# Redesigning a minibinder against a Lishizhenia response regulator receiver domain

The starting design was a helical minibinder of 68 residues, modelled against a response regulator receiver domain-containing protein from Lishizhenia. The target sequence may represent just one domain of that protein.

Target sequence: MQKVILIDDDHITHFIFENLLSDEGIDFKAYDSAQSFLNENKSVEDCILLMDVNMPVISGYQLWSILNENYDLSSTSVTIFTSDIRVKNEFSSLNSNVHFIEKHEVNLDTIKALQHGDR

Starting binder sequence: SSEEDRSELLRLFARVFREVRDIKDLDEVEEVLDRDVREFFKEKGIEPTPEIQRAIERFRRFLRRFHQ

Folding the sequences together gives this model.
């Protein structure tokens, strides 16, 4: 299974993903900010990238713009991970190539469904 | 199923975390956790397995770190 990368400033989300994925042998990395992700990752390959929108300093909107303009996303699935349905409507009007999951819907099956090639 | 029970347990943890986020008293935080865990097993009609007990202890440690 592809590596999972989560970008979310809420640490309970990190805990949930760790507990969902660790017993499955799935590579998982979490970042508590867009800045820490961008500093450590100058490229992404063959991964499932999930990002929250409501993050301080660099929002998920800004992060998506940076990724879309400066990164090769051809082998990476990108998912917006949020509790706010207004975010889905805004991203749909700007870009149709992202997945969308509401935070209460997350489980192992919904994460596995985000693998590259399932778009 | 055990996968469904695990997913429900993790949703419980998310709920507990949000309930206790603004509670400063660690004894009160632990009381909320213990109460909600007891209620979870009562609803399921089951006893915790060693694996589930370890997950609860990992979450308890997570809560303690967050409130320090």
């Amino acid at each position: 299974m592809q590596k999972v990368i989560l970008i979310d400033d809420d640490h309970i989300t990190h805990f949930i993903f760790e507990n969902l994925l660790s017993d499955e042998g799935i590579d998982f990395k979490a970042y508590d900010s867009a800045q820490s992700f961008l500093n450590e990752n100058k490229s992404v390959e063959d991964c499932i990238l999930l990002m929250d929108v409501n993050m301080p300093v660099i929002s998920g909107y800004q992060l998506w713009s940076i990724l879309n303009e400066n990164y090769d996303l051809s082998s990476t699935s990108v998912t917006i991970f949020t509790s706010d349905i207004r975010v889905k409507n805004e991203f749909s009007s700007l870009n149709s190539n992202v997945h969308f999951i509401e935070k209460h819907e997350v489980n192992l099956d919904t994460i596995k469904a985000l693998q590259h090639g399932d778009r | 199923s055990s996968e469904e029970d695990r997913s429900e347990l993790l949703r419980l943890f998310a709920r507990v975390f949000r309930e206790v986020r603004d509670i400063k008293d660690l004894d009160e935080v632990e009381e909320v956790l213990d109460r909600d865990v007891r209620e979870f097993f009562k609803e399921k009609g089951i006893e915790p397995t060693p694996e589930i007990q370890r997950a609860i202890e990992r979450f308890r440690r997570f809560l303690r770190r967050f409130h320090q």

Every structure and binding outcome described here was computed, and none was measured.

The binder laid its helices 1 and 3 against a largely helical stretch of the target. From helix 1, Leu10 rested on the target's Asn19 and Leu20, Phe13 on its Phe15, and Phe17 on its Ile12. From helix 3, Phe59 also met Phe15, while Phe62 spanned His11, Ile12 and Phe15.

Polar contacts bordered this hydrophobic patch. The binder's Arg6 and Arg21 formed salt bridges with the target's Glu24 and Asp10, respectively, and Arg58 hydrogen-bonded to Asn19. The binder's Glu3 and Glu51 lay near like charges, the target's Glu24 and Asp23.

Each round mutated the binder and compared the result with the parent, meaning the best design up to that point.

## Helix 1 along the target's surface

Round 1 tested Arg6Thr. The arginine had hydrogen-bonded to the backbone of the target's Asn19 and Leu20, leaned on Leu20 and paired with Glu24. The modelled interaction got weaker, and the parent was kept. The variant could not be placed reliably, so its contacts were unknown. Threonine is short and uncharged, and probably could not reach the backbone or complement the acidic surface nearby.

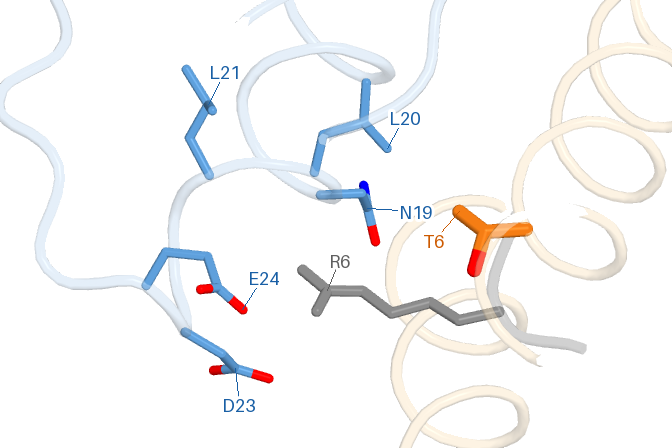
Arg6Thr near the target's Asn19, Leu20, Leu21, Asp23 and Glu24, with the old side chain in gray, the new one in orange and target residues in blue. These views use one predicted model apiece and draw its polar contacts as dashes; some don't hold up in repeat predictions, and the text doesn't count them.

In round 2, Phe17Val replaced the ring that lay against the target's Ile12. This was predicted to be deleterious and was dropped. No dependable binding arrangement emerged. Although valine is hydrophobic, it extends much less far than phenylalanine and may have left Ile12 uncovered.

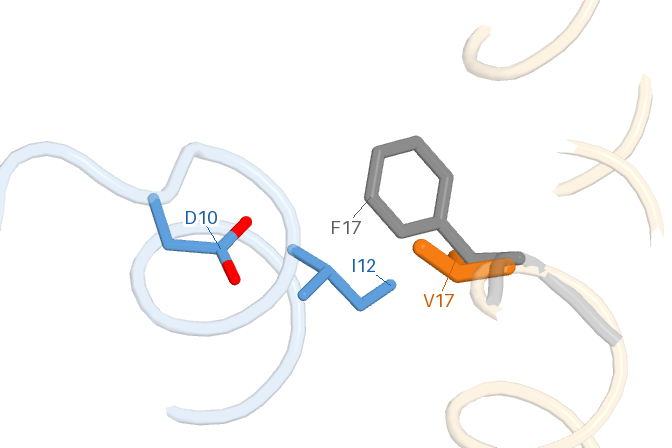
Phe17Val overlaid on the parent's pose, beside the target's Asp10 and Ile12.

## Helix 3 facing Phe15 and His11

Round 3 introduced Phe59Met at one of the binder's contacts with the target's Phe15. The variant was predicted to bind far worse and was discarded. Its position on the target was uncertain. Methionine keeps the nonpolar character but lacks a rigid, flat face, which suggested that shape mattered here as well as hydrophobicity.

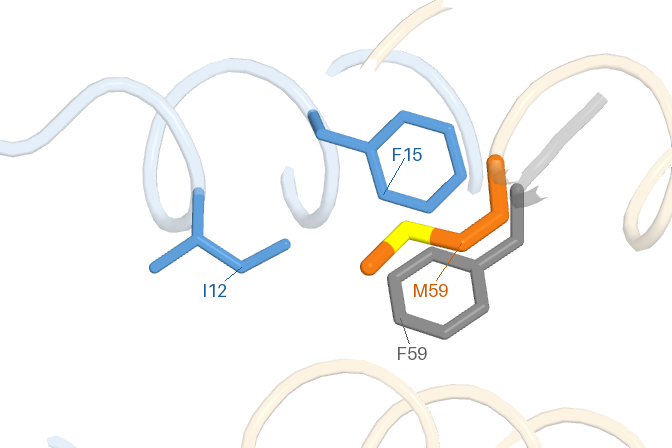
Phe59Met with the target's Ile12 and Phe15.

Round 4 combined Arg58His + Phe59Trp, altering both the hydrogen bond donor to the target's Asn19 and the neighboring ring against Phe15. The pair was predicted to be severely damaging and was not retained. Again, the modelling gave no trustworthy complex. Histidine may have been too short to reach Asn19, or tryptophan too bulky for the space, but the round could not separate these possibilities.

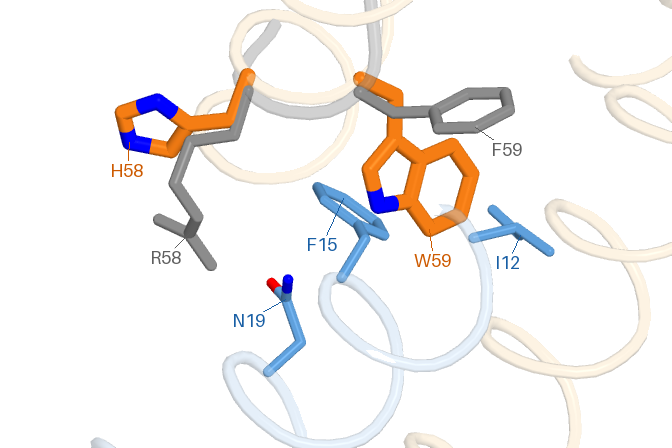
Arg58His + Phe59Trp superimposed on the parent's pose, with the target's Ile12, Phe15 and Asn19.

Round 5 made Phe66Glu near the end of helix 3, where the phenylalanine had no consistent contact with the target. The modelled interaction got stronger, and this variant became the parent. Glu66 lay against the target's His11 and formed a hydrogen bond with it. A carboxylate is a good acceptor for a histidine NH group, so the gain plausibly came from giving an unengaged position a polar partner.

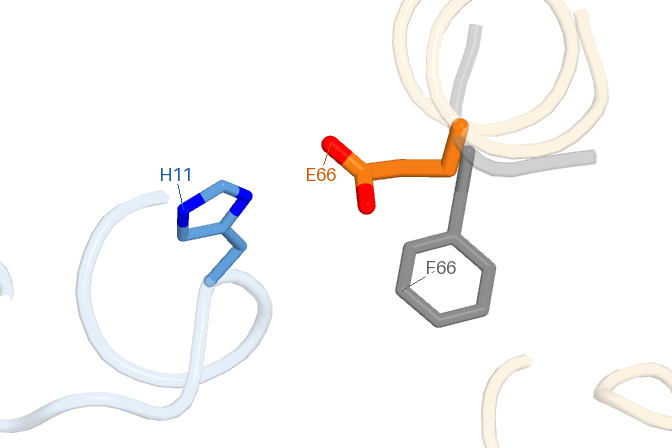
Phe66Glu next to the target's His11.

Round 6 reversed the charge at that site with Glu66Arg, replacing the glutamate bonded to His11. In the predictions it scored below the parent, so Glu66 stayed. Arginine also touched His11 and hydrogen-bonded to it, and the contacts alone therefore did not explain the difference. An acid may simply suit this histidine better, particularly if the ring carries some positive charge.

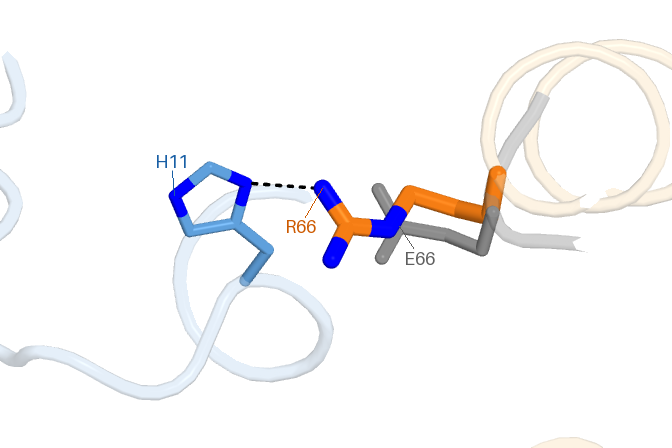
Glu66Arg next to the target's His11.

In round 7, Phe62Gly removed the side chain that spanned the target's His11, Ile12 and Phe15. Predicted binding became much worse, and the mutation was rejected. The variant had no well-defined placement. Glycine offers no side chain to fill that space and also tends to destabilize helices, so both packing and local structure could have suffered.

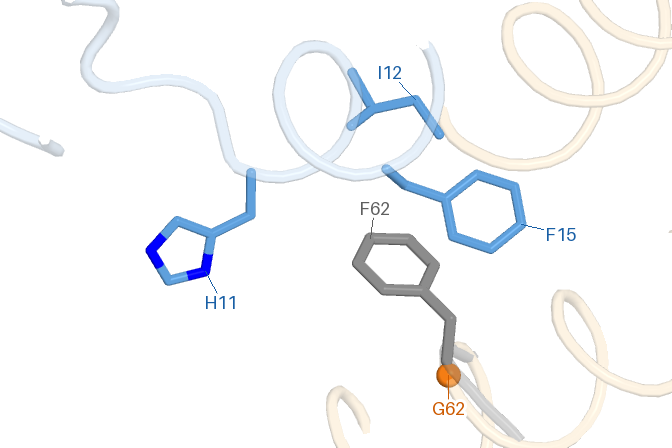
Phe62Gly laid over the parent's pose, with the target's His11, Ile12 and Phe15.

## The hydrophobic patch and its border

Round 8 tried Leu10Ile on helix 1, where leucine rested against the target's Asn19 and Leu20. The swap was predicted to be deleterious, and leucine was kept. Isoleucine preserved those contacts and also reached Ile16, so no lost partner accounted for the result. It branches closer to the backbone than leucine and may have sat less comfortably in the helix. Touching more of the target did not guarantee a better design.

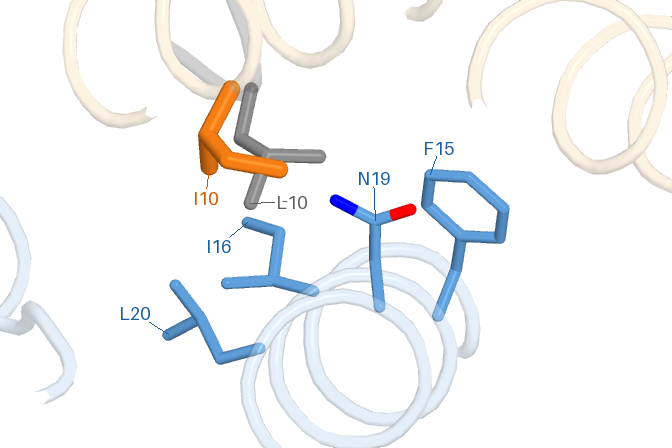
Leu10Ile among the target's Phe15, Ile16, Asn19 and Leu20.

Round 9 returned to the ring covering His11, Ile12 and Phe15, this time with Phe62Met. The modelled interaction weakened, though less drastically than with glycine, and the parent stood. Methionine still met the target's Ile12 and Phe15 but lost His11. The comparison suggested that a flexible nonpolar chain could do part of the job, while the broad ring covered the site more fully.

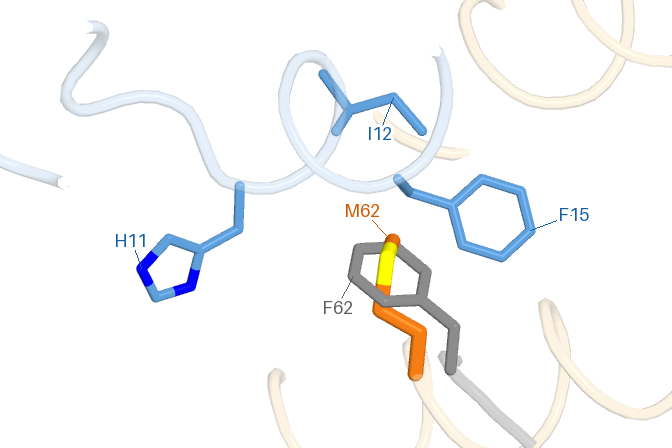
Phe62Met with the target's His11, Ile12 and Phe15.

In round 10, Glu51Ser replaced the helix 3 acid that sat close to the target's Asp23. The mutation was predicted to be neutral and was not carried forward. Serine removed the pairing of like charges but made no lasting contact of its own. Any repulsion had probably been mild, as it can be when water screens charges at the edge of an interface.

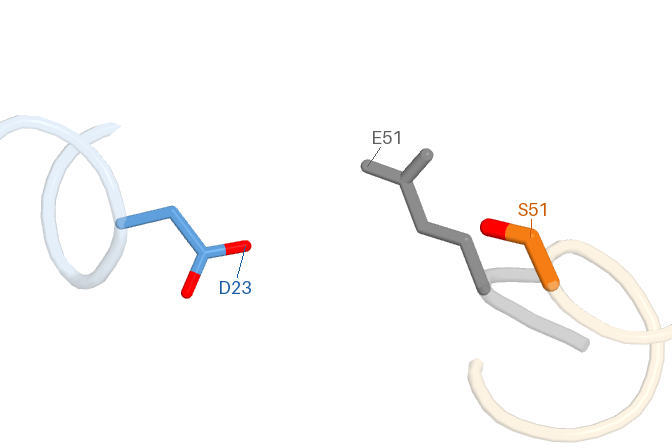
Glu51Ser near the target's Asp23.

Round 11 tested Phe13Ile, changing the helix 1 ring that met the target's Phe15. The variant scored far below the parent in the predictions and was set aside. It could not be positioned with any certainty. Isoleucine's shorter, branched side chain may have been unable to reach Phe15 or to fit among the surrounding rings.

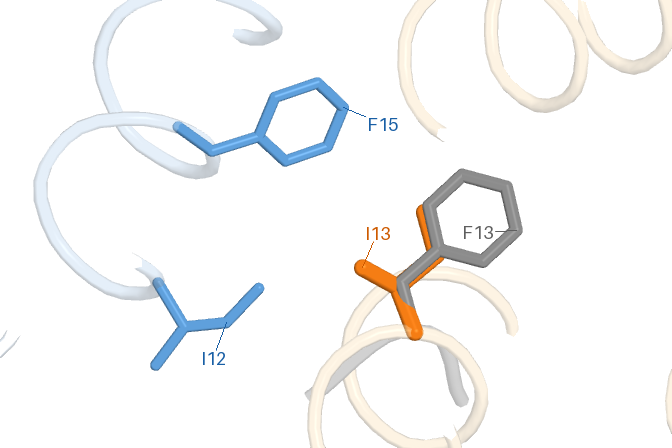
Phe13Ile with the target's Ile12 and Phe15.

## The helix 1 face and its helix 3 neighbors

Round 12 paired Arg6Lys + Phe17Tyr. In the current parent, Arg6 hydrogen-bonded to the backbone of the target's Asn19, touched Leu20 and made its salt bridge with Asp23, while Phe17 lay on Ile12. Together the mutations were predicted to be advantageous, and both entered the new parent.

Lys6 kept only the backbone hydrogen bond in this model, and Tyr17 kept the Ile12 contact. The contacts thus offered no clear reason for the gain, and neither mutation could be credited alone. Unlike the earlier threonine and valine, however, these replacements preserved a long, positive side chain at position 6 and an aromatic ring at position 17.

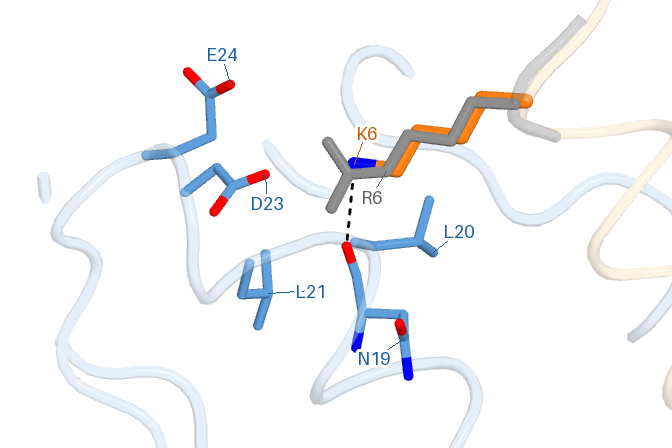
The Arg6Lys mutation near the target's Asn19, Leu20, Leu21, Asp23 and Glu24.

Round 13 made Arg11Val at a binder residue that only grazed the target's His104. The variant was predicted to bind worse, so arginine remained. Valine brushed His104 just as lightly, leaving the result unexplained by contacts. Its lower tendency to form helices was one possible cause.

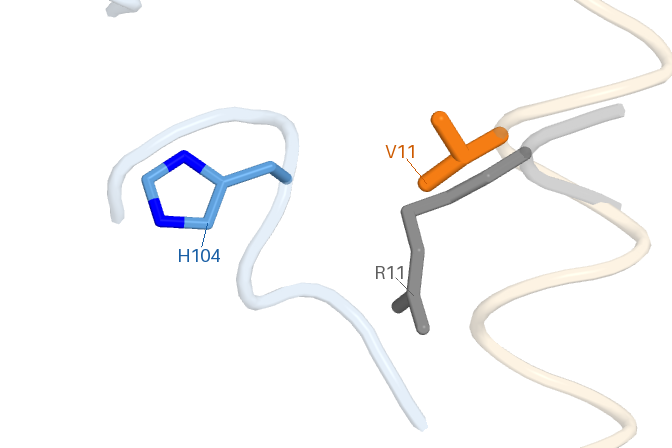
Arg11Val near the target's His104.

In round 14, Phe13His + Phe62Met changed the ring against the target's Phe15 together with the ring spanning His11, Ile12 and Phe15. The modelled interaction got much weaker, and neither mutation was kept. No reliable complex was obtained. Phe62Met alone had been less harmful in an earlier parent, which hinted that a polar histidine beside Phe15 added to the damage, although Phe13His was never tested by itself.

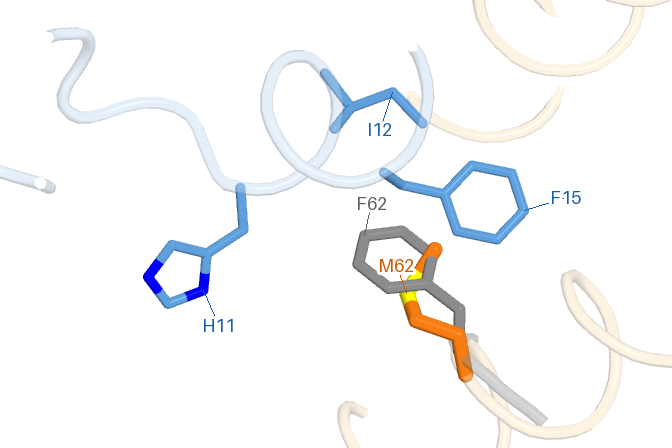
The Phe62Met mutation overlaid on the parent's pose, with the target's His11, Ile12 and Phe15.

Round 15 introduced Ala55Leu on helix 3, where alanine made only glancing contact with the target's Phe15. This was predicted to be beneficial, and the variant took over as parent. Leu55 settled against the target's Asn19, and the binder's Leu10 gained a contact with Phe15. The larger side chain, which also suits helices, probably filled spare room and tightened the packing nearby.

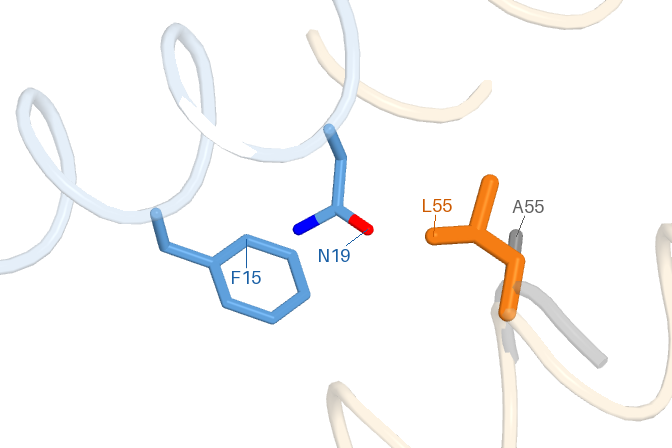
Ala55Leu with the target's Phe15 and Asn19.

## From Phe15 toward the Asp10 loop

Round 16 combined Phe13Met + Val16Ile. Phe13 had rested against the target's Phe15, whereas Val16 had no regular partner on the target. The pair was predicted to be tolerated, with about the same result as the parent, which was retained. Met13 only skimmed Ile12 and Phe15, and Ile16 of the binder stayed out of contact. Flexible, nonpolar methionine may have fitted where isoleucine and histidine apparently had not, but compensation from Val16Ile or the intervening mutations could not be excluded.

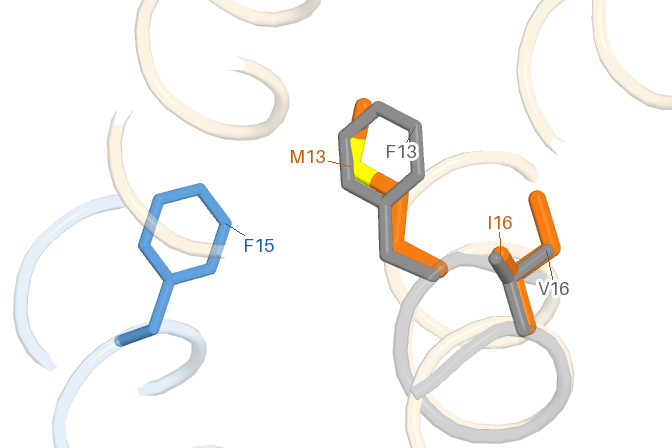
Phe13Met + Val16Ile with the target's Phe15.

Round 17 tested Arg21Lys + Glu31Ala. Arg21 had formed the salt bridge with Asp10 in a target loop, while Glu31, on helix 2, had no steady contact with the target. Predicted binding was essentially unchanged, and the parent was kept. Neither new residue engaged the target consistently. The salt bridge therefore seemed to contribute little, unless Glu31Ala had offset its loss.

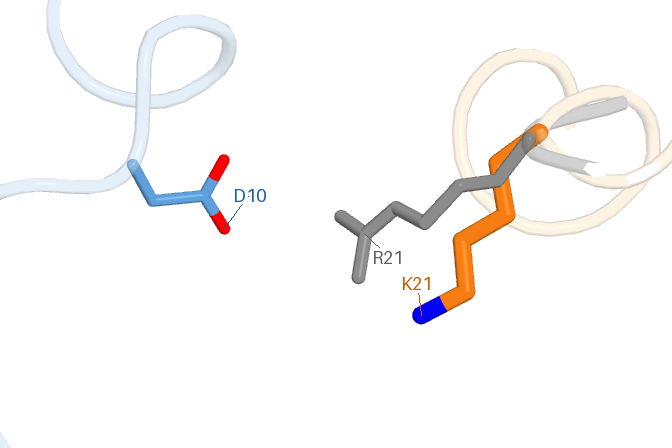
The Arg21Lys mutation near the target's Asp10.

## The resulting interface

The best design overall was the parent established in round 15, carrying Arg6Lys + Phe17Tyr + Ala55Leu + Phe66Glu. It was predicted to bind far better than the starting design, with a confidently modelled interface. In its final model, Lys6 also formed a salt bridge with the target's Asp23, and Arg58 touched Phe15 while keeping its hydrogen bond to Asn19.

Final binder sequence: SSEEDKSELLRLFARVYREVRDIKDLDEVEEVLDRDVREFFKEKGIEPTPEIQRLIERFRRFLRREHQ

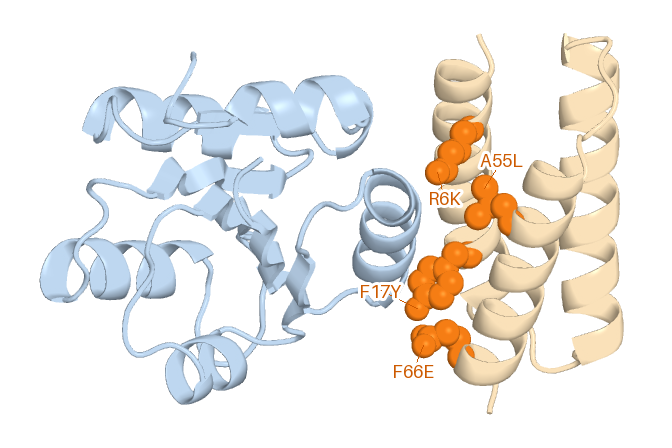
The final complex, with the target in pale blue, the binder in pale orange and side chains that differ from the start as orange spheres.

For this target, the predictions favored a closely fitted hydrophobic cover over Ile12 and Phe15. On the binder, that meant phenylalanine at 59 and 62, an aromatic ring at 17, and phenylalanine at 13, where methionine was tolerated alongside Val16Ile. Leucines at 10 and 55 extended the packing over the target's Asn19.

Around that core, they favored a long, positive side chain at binder position 6, within reach of the target's Asn19 backbone and nearby acids, and glutamate at 66 facing His11. Arginine was preferred to valine at 11, and Arg58 was retained without being tested alone. Removing the like charge at 51 or the salt bridge from 21 made little apparent difference.

The changes to avoid, according to the predictions, were replacing the rings at 59 and 62 with smaller or more flexible side chains, reversing the charge at 66, and placing threonine, valine or isoleucine at 6, 10, 11, 13 or 17. Those three amino acids all branch next to the backbone, and each such substitution tried at those positions weakened the modelled interaction.